# Designing a nanobody against a phage-related protein from Persephonella

The target is a phage-related protein from Persephonella, and the binder is a nanobody. Residues in both are numbered sequentially along the chains shown.

Target sequence: MAEILVLTDDKVYRLYILDSVVKDIDKLKDKRSIKSIKIGIGRLAERIPNKPEQWESIKGCENLFELKIKPYRLACYVKGMDILILHIWRVQKNMSKQKRVDIEKACRIAKEVKDEFEKLVRGI

Starting nanobody sequence: QVQLVQSGGGLVQAGGSLRLSCAASVRLRLLNAIGWYRQAPGKQRELVADIDTRGDTNYADSGKGRFTISRDNAKNTVYLQMNRLKPEDTAVYYCHAKDWIDSDDNAWGQGTQVTVSS

Modelled complex:
Amino acid sequence: MAEILVLTDDKVYRLYILDSVVKDIDKLKDKRSIKSIKIGIGRLAERIPNKPEQWESIKGCENLFELKIKPYRLACYVKGMDILILHIWRVQKNMSKQKRVDIEKACRIAKEVKDEFEKLVRGI
Amino acid sequence: QVQLVQSGGGLVQAGGSLRLSCAASVRLRLLNAIGWYRQAPGKQRELVADIDTRGDTNYADSGKGRFTISRDNAKNTVYLQMNRLKPEDTAVYYCHAKDWIDSDDNAWGQGTQVTVSS
Repeated sequence: MAEILVLTDDKVYRLYILDSVVKDIDKLKDKRSIKSIKIGIGRLAERIPNKPEQWESIKGCENLFELKIKPYRLACYVKGMDILILHIWRVQKNMSKQKRVDIEKACRIAKEVKDEFEKLVRGI
Repeated sequence: QVQLVQSGGGLVQAGGSLRLSCAASVRLRLLNAIGWYRQAPGKQRELVADIDTRGDTNYADSGKGRFTISRDNAKNTVYLQMNRLKPEDTAVYYCHAKDWIDSDDNAWGQGTQVTVSS
């Protein structure tokens, strides 16, 4: 059950987030990590990062990008000036299998919510 | 910008009860904390109670045991139930919220007068 929440609509980019991602972030035990993630999301509303260490396309998934806030990644679906944050995961050393699983999950979520998100963006 | 619309309040005799409501323009899940402050004439605004996204409540000593904060996520509304009201509870009550994404961005309701007569 993917509920899309409007985070901001008065900045350069309009940000949206799945309710499940809000829950996942709030469940983190490390308050500094929660703060860093929220700051990174807030900065995204003003500017898409231009360095691959911060922002990178996800190959094989249309319009999907990873926002990198070490040690976390956020999958972001981008349609013009509208950005939907739809998945978060932690990256650990020597865990490439886990990263692949999380990327595949993000792609599946994107396919599941794409039509609803694009309809919301257009008001259709 | 988060907008908070308050309702409730008014005049009540000592020992009585009032329920304050605060409706948010966004889902309550997108507010780190939401609750009430109050300001009596000639005094500084002080916290009364708040509730965070985890459901953890925080009460000021002045209302502890008499005041209960709760939320209804479906209505995007939080409530302050105030029982056994005392004349010293007379104040303007302000709903307050901290934005989930920007903790420095505070939202305030319009204020509602609570007057407790002896």

Every structure and every binding outcome described here comes from a computer model, not from a measurement.

1. The first design makes three substitutions in the starting nanobody, which serves as the first reference: Arg27Lys and Leu30Ile in CDR1, and Trp100Leu in CDR3. In the reference, Arg27 forms a salt bridge with target Glu3 and packs against target Leu5, while Leu30 sits on target Leu5 and Leu7. Trp100 covers target Leu7, Ile17, Val22, Ile25, Asp26 and Lys38, hydrogen-bonds to Asp26, and makes a backbone hydrogen bond to Lys38. The modeled complex suggests that the three changes together loosen binding by a wide margin, so the reference stays. The model offers no reliable placement for the new side chains. A likely factor is that leucine is smaller than tryptophan and cannot hydrogen-bond through its side chain, but the trio can't be separated.

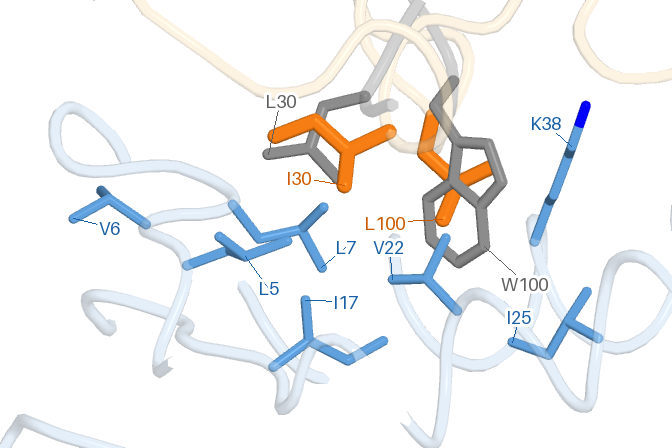
Close-up of Trp100Leu and Leu30Ile, with the old side chains in gray, the new ones in orange and target residues, including Leu5, Leu7, Ile17, Val22 and Lys38, in blue. Throughout, dashed lines are the polar contacts of just the one model drawn; a bond that most other predictions lack is treated as absent in the text.

2. The next design pairs Arg27Tyr with Trp100Arg. The residues replaced are the same CDR1 arginine, salt-bridged to target Glu3, and the same CDR3 tryptophan, spread over the target's greasy patch. Once both are made, the interaction with the target is predicted to be badly undermined, and the reference is kept. The variant has no dependable modeled pose, so its contacts can't be read. One plausible reason is that Arg100 would bring a positive charge to a mostly greasy site that also holds target Lys38.

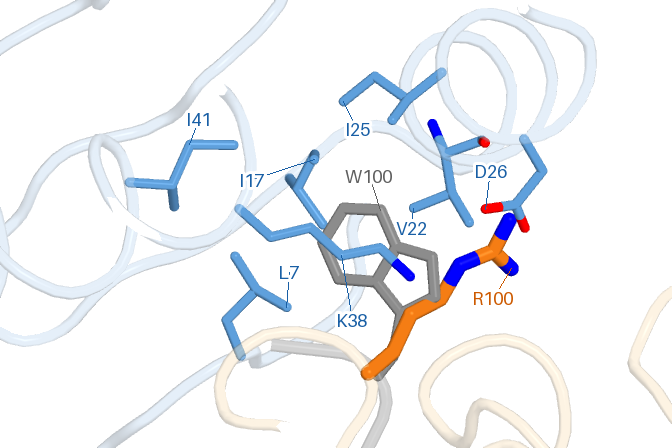
Close-up of Trp100Arg, laid onto the earlier design's pose, near target Leu7, Ile17, Val22, Ile25, Asp26, Lys38 and Ile41.

3. This design combines Arg27Ser and Asn32Ser in CDR1 with Ile101Trp in CDR3. Arg27 holds target Glu3 and Leu5, Asn32 hydrogen-bonds to target Lys38, and Ile101 packs against target Lys38 and Ile41. The triple variant is thought to leave this binder less able to bind the target, so none of the changes is carried forward. The new contacts are too uncertain to describe. Serine has no charge with which to keep the salt bridge to Glu3, which may contribute, though the other two edits could matter as much.

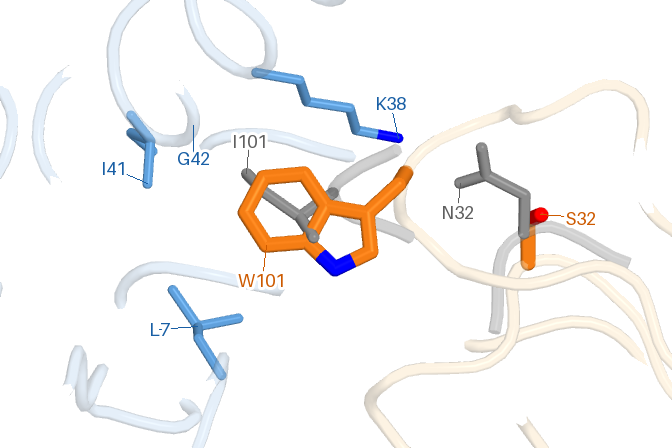
Close-up of Ile101Trp and Asn32Ser beside target Leu7, Lys38, Ile41 and Gly42.

4. Here there is a single substitution, Leu30Asn in CDR1. The leucine rests on target Leu5 and Leu7. If this binder is edited by Leu30Asn, it is predicted to bind the target far less strongly, and the reference is unchanged. No trustworthy pose shows where the asparagine goes. Since this is the only edit, the loss belongs to it, probably because a polar side chain is a poor partner for two target leucines.

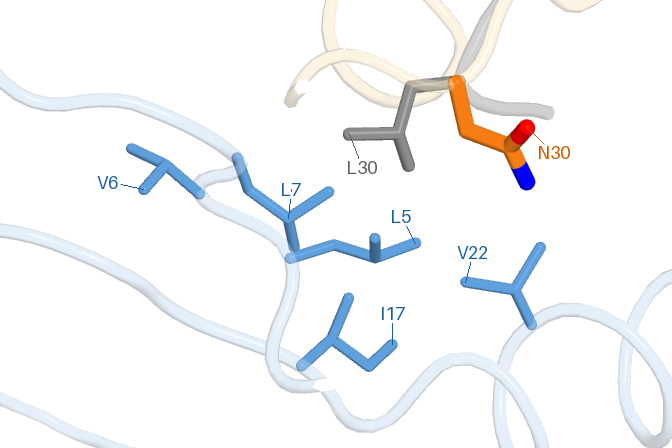
Close-up of Leu30Asn with target Leu5, Val6, Leu7, Ile17 and Val22.

5. Another single substitution follows, Trp100Gly in CDR3. It removes the side chain that covers target Leu7, Ile17, Val22, Ile25, Asp26 and Lys38 and hydrogen-bonds to Asp26. Once the Trp100Gly variant is considered, binding is expected to decrease sharply relative to the reference, which remains in place. The model settles on no clear pose. Glycine has no side chain to fill the space, so the likely cause is the loss of the large aromatic surface and its hydrogen bond.

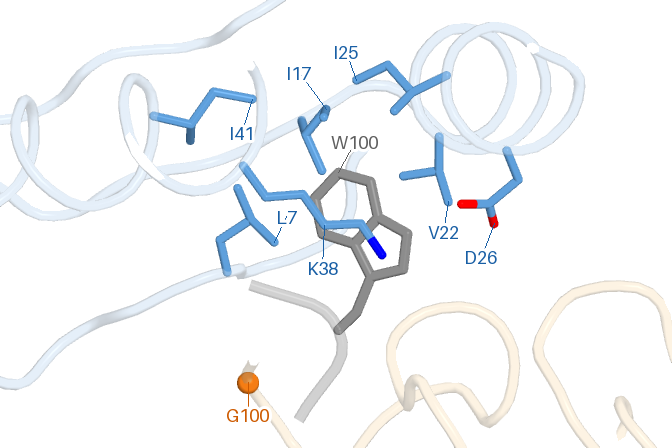
Close-up of Trp100Gly, laid onto the earlier design's pose, around target Leu7, Ile17, Val22, Ile25, Asp26, Lys38 and Ile41.

6. This design makes Arg29His and Leu30Trp in CDR1 and Arg54Ala in CDR2. Arg29 forms a salt bridge with target Asp19 and packs on target Val22 and Lys23, although its charge also lies close to that of Lys23. Leu30 sits on target Leu5 and Leu7, and the side chain of Arg54 hydrogen-bonds to the backbone of target Asp26. The modeled complex suggests that this trio, versus the reference, greatly loosens binding, and it is dropped. Its contacts can't be resolved with confidence. Tryptophan may simply be too large for the place leucine occupies, but the model doesn't separate the three effects.

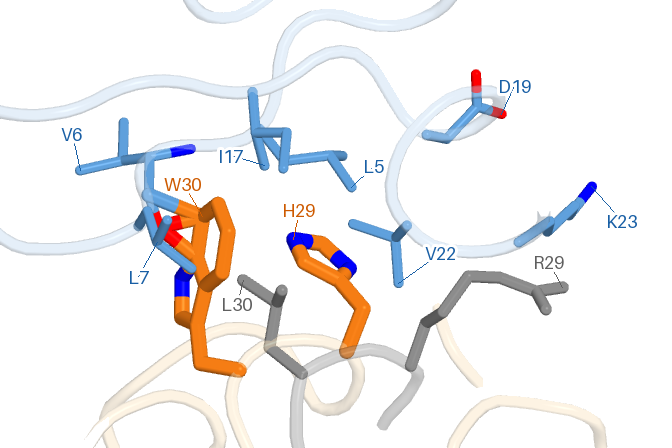
Close-up of Leu30Trp and Arg29His near target Leu5, Leu7, Ile17, Asp19, Val22 and Lys23.

7. Now Arg29Ile is made alone. The arginine being replaced is the one bridged to target Asp19, packed on target Val22 and Lys23, and close to the like charge of Lys23. Once Arg29Ile is made, the interaction with the target is predicted to be strengthened, and the variant becomes the new reference. Ile29 gives up the salt bridge but still packs on Val22 and Lys23. The probable gain is a greasy side chain against Val22, without a positive charge facing Lys23.

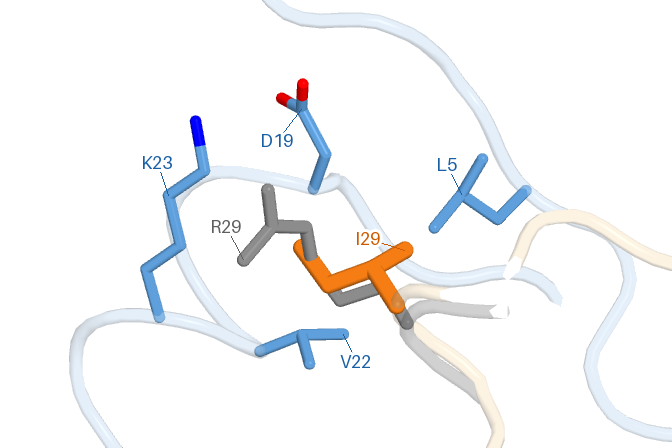
Close-up of Arg29Ile with target Leu5, Asp19, Val22 and Lys23.

8. Two substitutions are added to the Ile29 reference: Asn32Glu in CDR1 and Thr53Lys in CDR2. Asn32 hydrogen-bonds to target Lys38, and Thr53 makes only marginal contact with target Asp26. The double variant is thought to leave this binder better able to bind the target, so both changes are carried forward. Glu32 now forms a salt bridge with Lys38, and Lys53 packs on Asp26 and forms a salt bridge with it. Each new side chain meets an opposite charge, which probably helps, but the pair was tested together and neither can claim the gain alone.

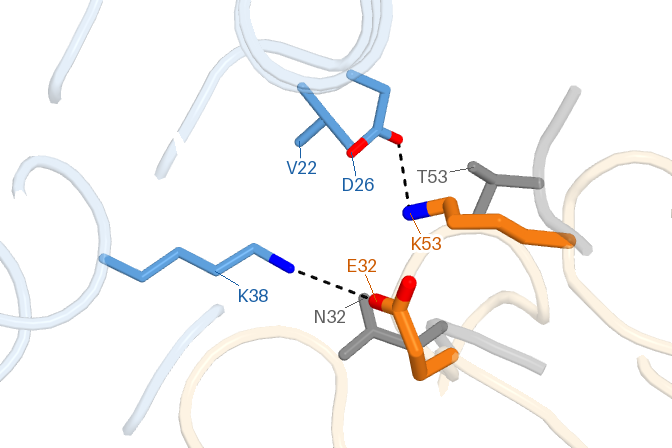
Close-up of Thr53Lys and Asn32Glu facing target Val22, Asp26 and Lys38.

9. This design applies Ile29Arg, Arg54Leu and Ile101Leu. Ile29 packs on target Val22 and Lys23, and Ile101 on target Leu7, Lys38 and Ile41, while Arg54 has no steady target contact in the present reference. If this binder is edited by all three, it is predicted to bind the target less strongly, and the reference holds. Arg29 regains the salt bridge with Asp19 and also touches Leu5, Val22 and Lys23. Leu101 keeps the contacts of the isoleucine, but Trp100 no longer packs on Asp26. The restored salt bridge apparently does not repay what is lost, though the blame can't be assigned within the trio.

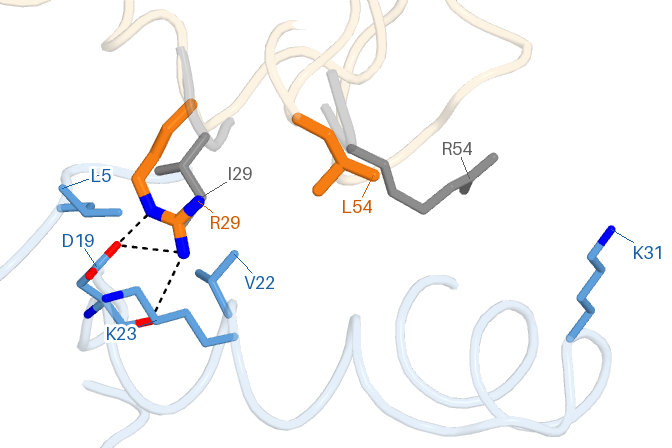
Close-up of Ile29Arg and Arg54Leu with target Leu5, Asp19, Val22, Lys23 and Lys31.

10. A lone substitution, Ile29Lys, again replaces the isoleucine that packs on target Val22 and Lys23. Once the Ile29Lys variant is considered, binding is expected to decrease relative to the reference, which stays. Lys29 forms salt bridges with target Glu3 and Asp19 and packs on Leu5, but its packing on Val22 and Lys23 is gone. The inference is that two surface salt bridges are worth less here than the greasy contact they displace.

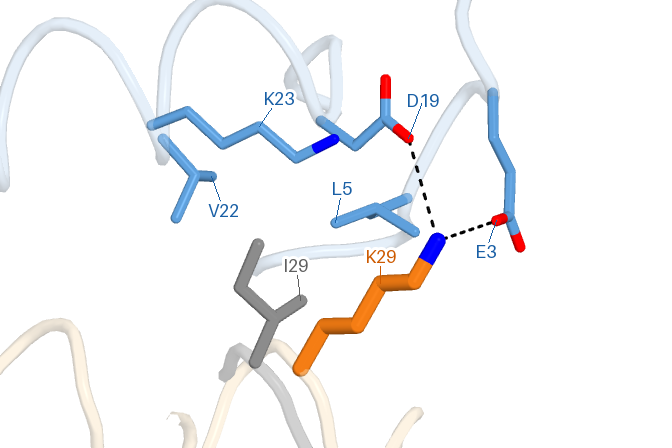
Close-up of Ile29Lys with target Glu3, Leu5, Asp19, Val22 and Lys23.

11. The next pair is Lys53Ala in CDR2 and Trp100Tyr in CDR3. Lys53 packs on target Asp26 and pairs with its charge, and Trp100 keeps its broad contact with the target's greasy patch and its hydrogen bond to Asp26. The modeled complex suggests that the two changes, versus the reference, loosen binding by a large margin, so neither is kept. The pose is too unsure to list contacts. Tyrosine is aromatic but smaller than tryptophan, so it may cover less of the patch, while alanine removes a charge; the two effects remain entangled.

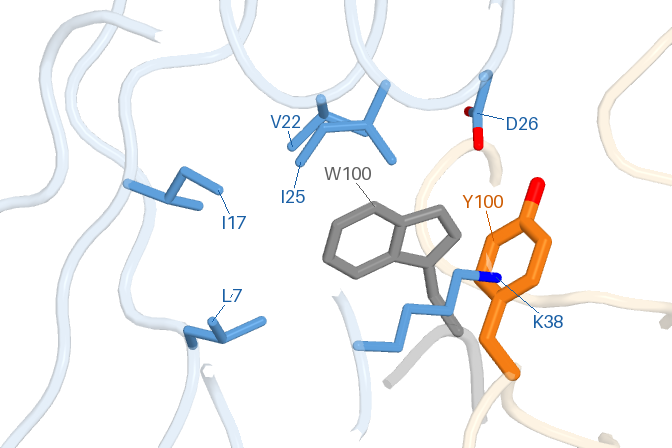
Close-up of Trp100Tyr, laid onto the earlier design's pose, with target Leu7, Ile17, Val22, Ile25, Asp26 and Lys38.

12. Three substitutions come together: Ile29Phe, Arg54Ser and Ile101Val. Ile29 packs on target Val22 and Lys23, Arg54 has no steady contact, and Ile101 packs on target Leu7, Lys38 and Ile41. Once these are made, the interaction with the target is predicted to be severely undermined, and the reference survives. Phe29 reaches more of the target, touching Leu5 and Asp19 as well as Val22 and Lys23. Val101, which is smaller, keeps Leu7 and Ile41 but loses Lys38. These modest shifts do not explain so large a drop.

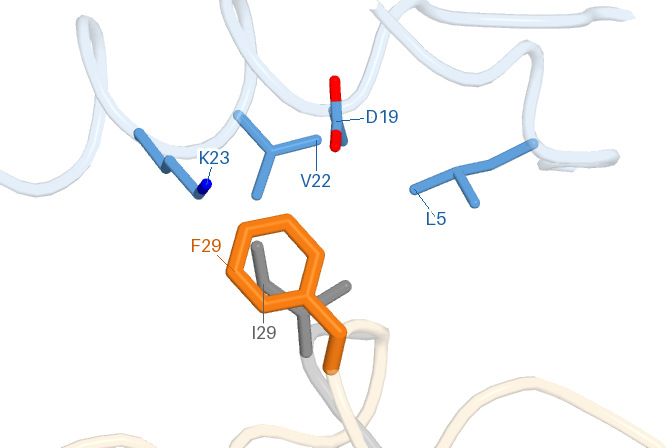
Close-up of Ile29Phe with target Leu5, Asp19, Val22 and Lys23.

13. Ile29Arg is now tried by itself, again replacing the isoleucine on target Val22 and Lys23. The Ile29Arg variant is thought to leave this binder less able to bind the target, so isoleucine stays. Arg29 forms a salt bridge with Asp19 and packs on it and on Val22, but sits close to the like charge of Lys23. That repulsion probably offsets the salt bridge. This isolates the effect of arginine, and it agrees with the gain predicted when arginine was first replaced.

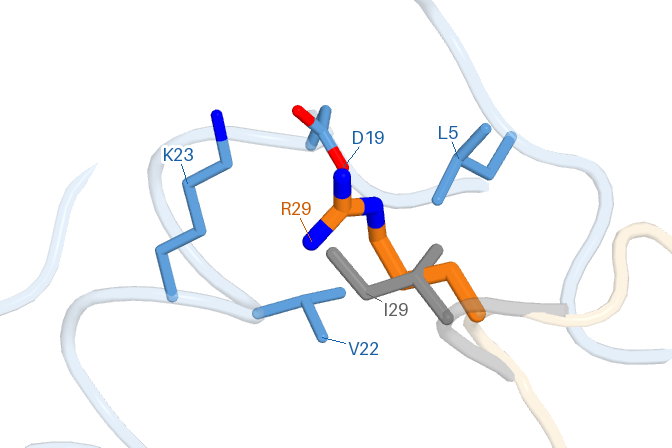
Close-up of Ile29Arg with target Leu5, Asp19, Val22 and Lys23.

14. This design joins Leu30Pro in CDR1 with Trp100Asp in CDR3. Leu30 packs on target Leu5 in the current reference, and Trp100 covers the greasy patch from Leu7 to Lys38. If this binder is edited by both, it is predicted to bind the target far less strongly, and the reference is retained. No firm pose emerges. Aspartate would place a negative charge on a greasy surface near the target's own Asp26, a likely handicap, though proline may add to the harm.

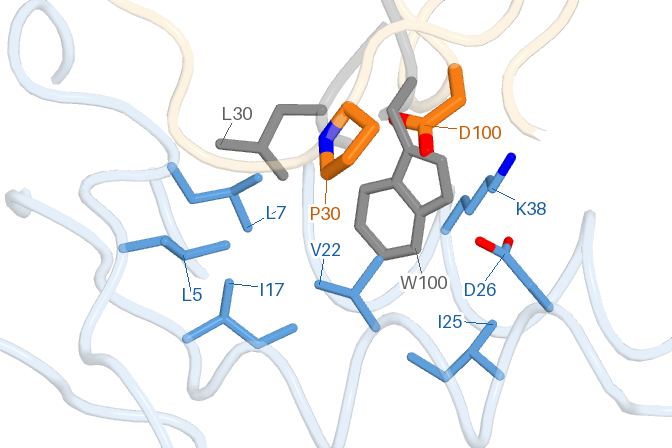
Close-up of Trp100Asp and Leu30Pro, laid onto the earlier design's pose, near target Leu5, Leu7, Ile17, Val22, Ile25, Asp26 and Lys38.

15. Three CDR3 substitutions are made at once: Lys98Ile, Ile101Leu and Asp105Ile. Neither Lys98 nor Asp105 has a steady target contact, while Ile101 packs on target Leu7, Lys38 and Ile41. Once this triple variant is considered, binding is expected to increase relative to the reference, and all three changes are carried forward. Leu101 touches the same three target residues as before, and Ile98 and Ile105 still make no steady contact. The contacts therefore do not explain the gain, and it can't be assigned to any one of the three.

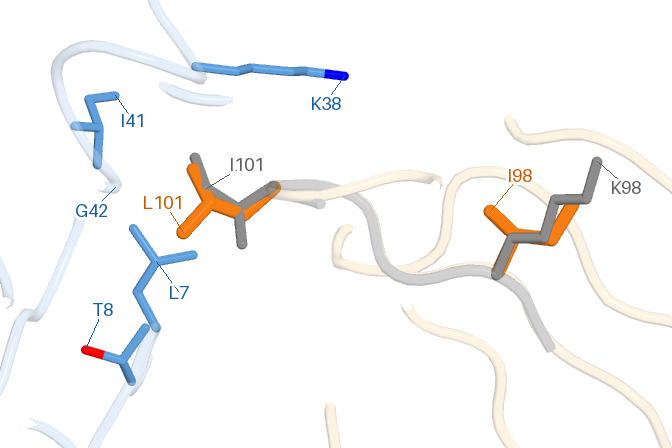
Close-up of Ile101Leu and Lys98Ile with target Leu7, Thr8, Lys38, Ile41 and Gly42.

16. The following design makes Ile29Tyr, Leu30Trp and Lys53Pro. Ile29 packs on target Val22 and Lys23, Leu30 on target Leu5, and Lys53 on target Asp26. The modeled complex suggests that this combination, versus the reference, loosens binding greatly, and it is set aside. The model can't place the new side chains securely. Two bulky aromatic rings side by side in CDR1 may be more than the site can hold, but proline at position 53 also discards a useful charge.

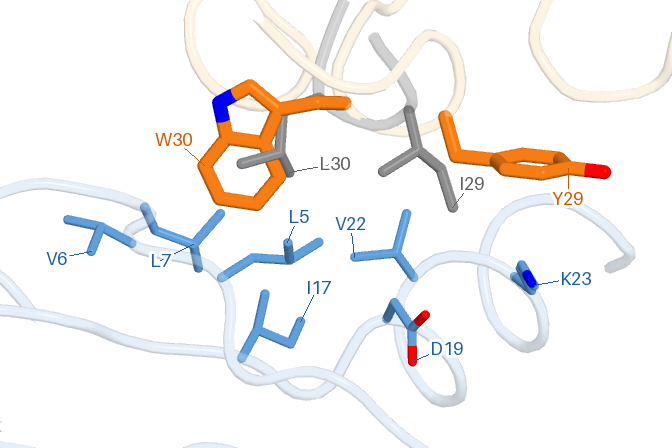
Close-up of Leu30Trp and Ile29Tyr with target Leu5, Leu7, Ile17, Asp19, Val22 and Lys23.

17. Here Ile29Phe and Leu30Pro in CDR1 are combined with Leu101Thr in CDR3. The residues replaced pack on target Val22 and Lys23, on target Leu5, and on target Leu7, Lys38 and Ile41, respectively. Once all three are made, the interaction with the target is predicted to be heavily undermined, leaving the reference as it was. The new contacts are unresolved. Threonine is smaller and more polar than leucine, so it probably suits Leu7 and Ile41 less well, but the share of each edit is unknown.

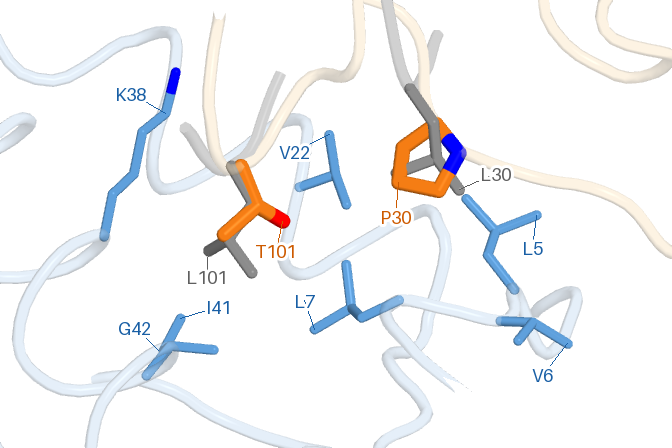
Close-up of Leu30Pro and Leu101Thr with target Leu5, Leu7, Val22, Lys38 and Ile41.

18. This design makes Leu30Ser, Lys53His and Trp100His. Leu30 packs on target Leu5, Lys53 on target Asp26, and Trp100 on the greasy patch, with its hydrogen bond to Asp26. The triple variant is thought to leave this binder much less able to bind the target, and the reference is not replaced. Its pose can't be trusted in detail. Histidine is smaller and more polar than tryptophan, which probably costs greasy contact, while the other two edits may also contribute.

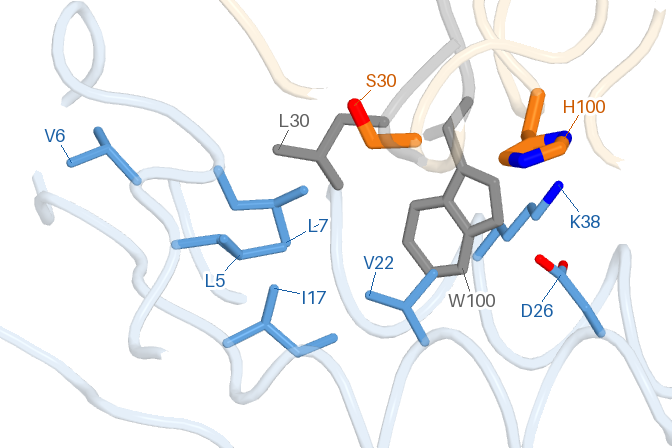
Close-up of Trp100His and Leu30Ser, laid onto the earlier design's pose, with target Leu5, Leu7, Ile17, Val22, Asp26 and Lys38.

The best design overall is therefore the reference set by the Lys98Ile, Ile101Leu and Asp105Ile trio. It also carries Arg29Ile, Asn32Glu and Thr53Lys, and is predicted to bind far better than the starting nanobody.

Final nanobody sequence: QVQLVQSGGGLVQAGGSLRLSCAASVRLILLEAIGWYRQAPGKQRELVADIDKRGDTNYADSGKGRFTISRDNAKNTVYLQMNRLKPEDTAVYYCHAIDWLDSDINAWGQGTQVTVSS

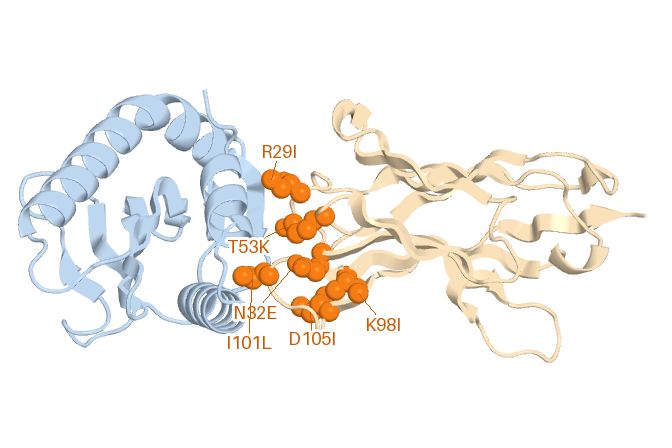
The whole final complex, with the target in pale blue, the binder in pale orange and the side chains that differ from the start as orange spheres.

What this target wants, as far as the predictions go, is a greasy core with well-placed charges around it. Binder position 100 carries the center and favors tryptophan, which covers target Leu7, Ile17, Val22 and Ile25 and hydrogen-bonds to Asp26. Glycine alone is predicted to cost a great deal there, and every other replacement appears only in losing combinations.

Position 30 favors leucine against target Leu5. Asparagine alone is strongly disfavored, and isoleucine, tryptophan, proline and serine fare no better in company. Position 29 favors isoleucine on target Val22 and Lys23. Arginine and lysine each lose when tested alone, despite their salt bridges, so a new charge pair should not be bought with greasy contact. Larger aromatics there are doubtful, but were never isolated.

Position 101 seems to need a greasy side chain against target Leu7, Lys38 and Ile41. Leucine is in the final design, though its own contribution is unproven. At the edges, the predictions favor glutamate at 32 facing target Lys38 and lysine at 53 beside target Asp26, credited only as a pair. Arginine at 27, bridging target Glu3, is best left alone, since every design that changes it loses, always alongside other edits. Isoleucines at 98 and 105 belong to a winning trio, but their lack of steady contact makes them a weak basis for a general rule.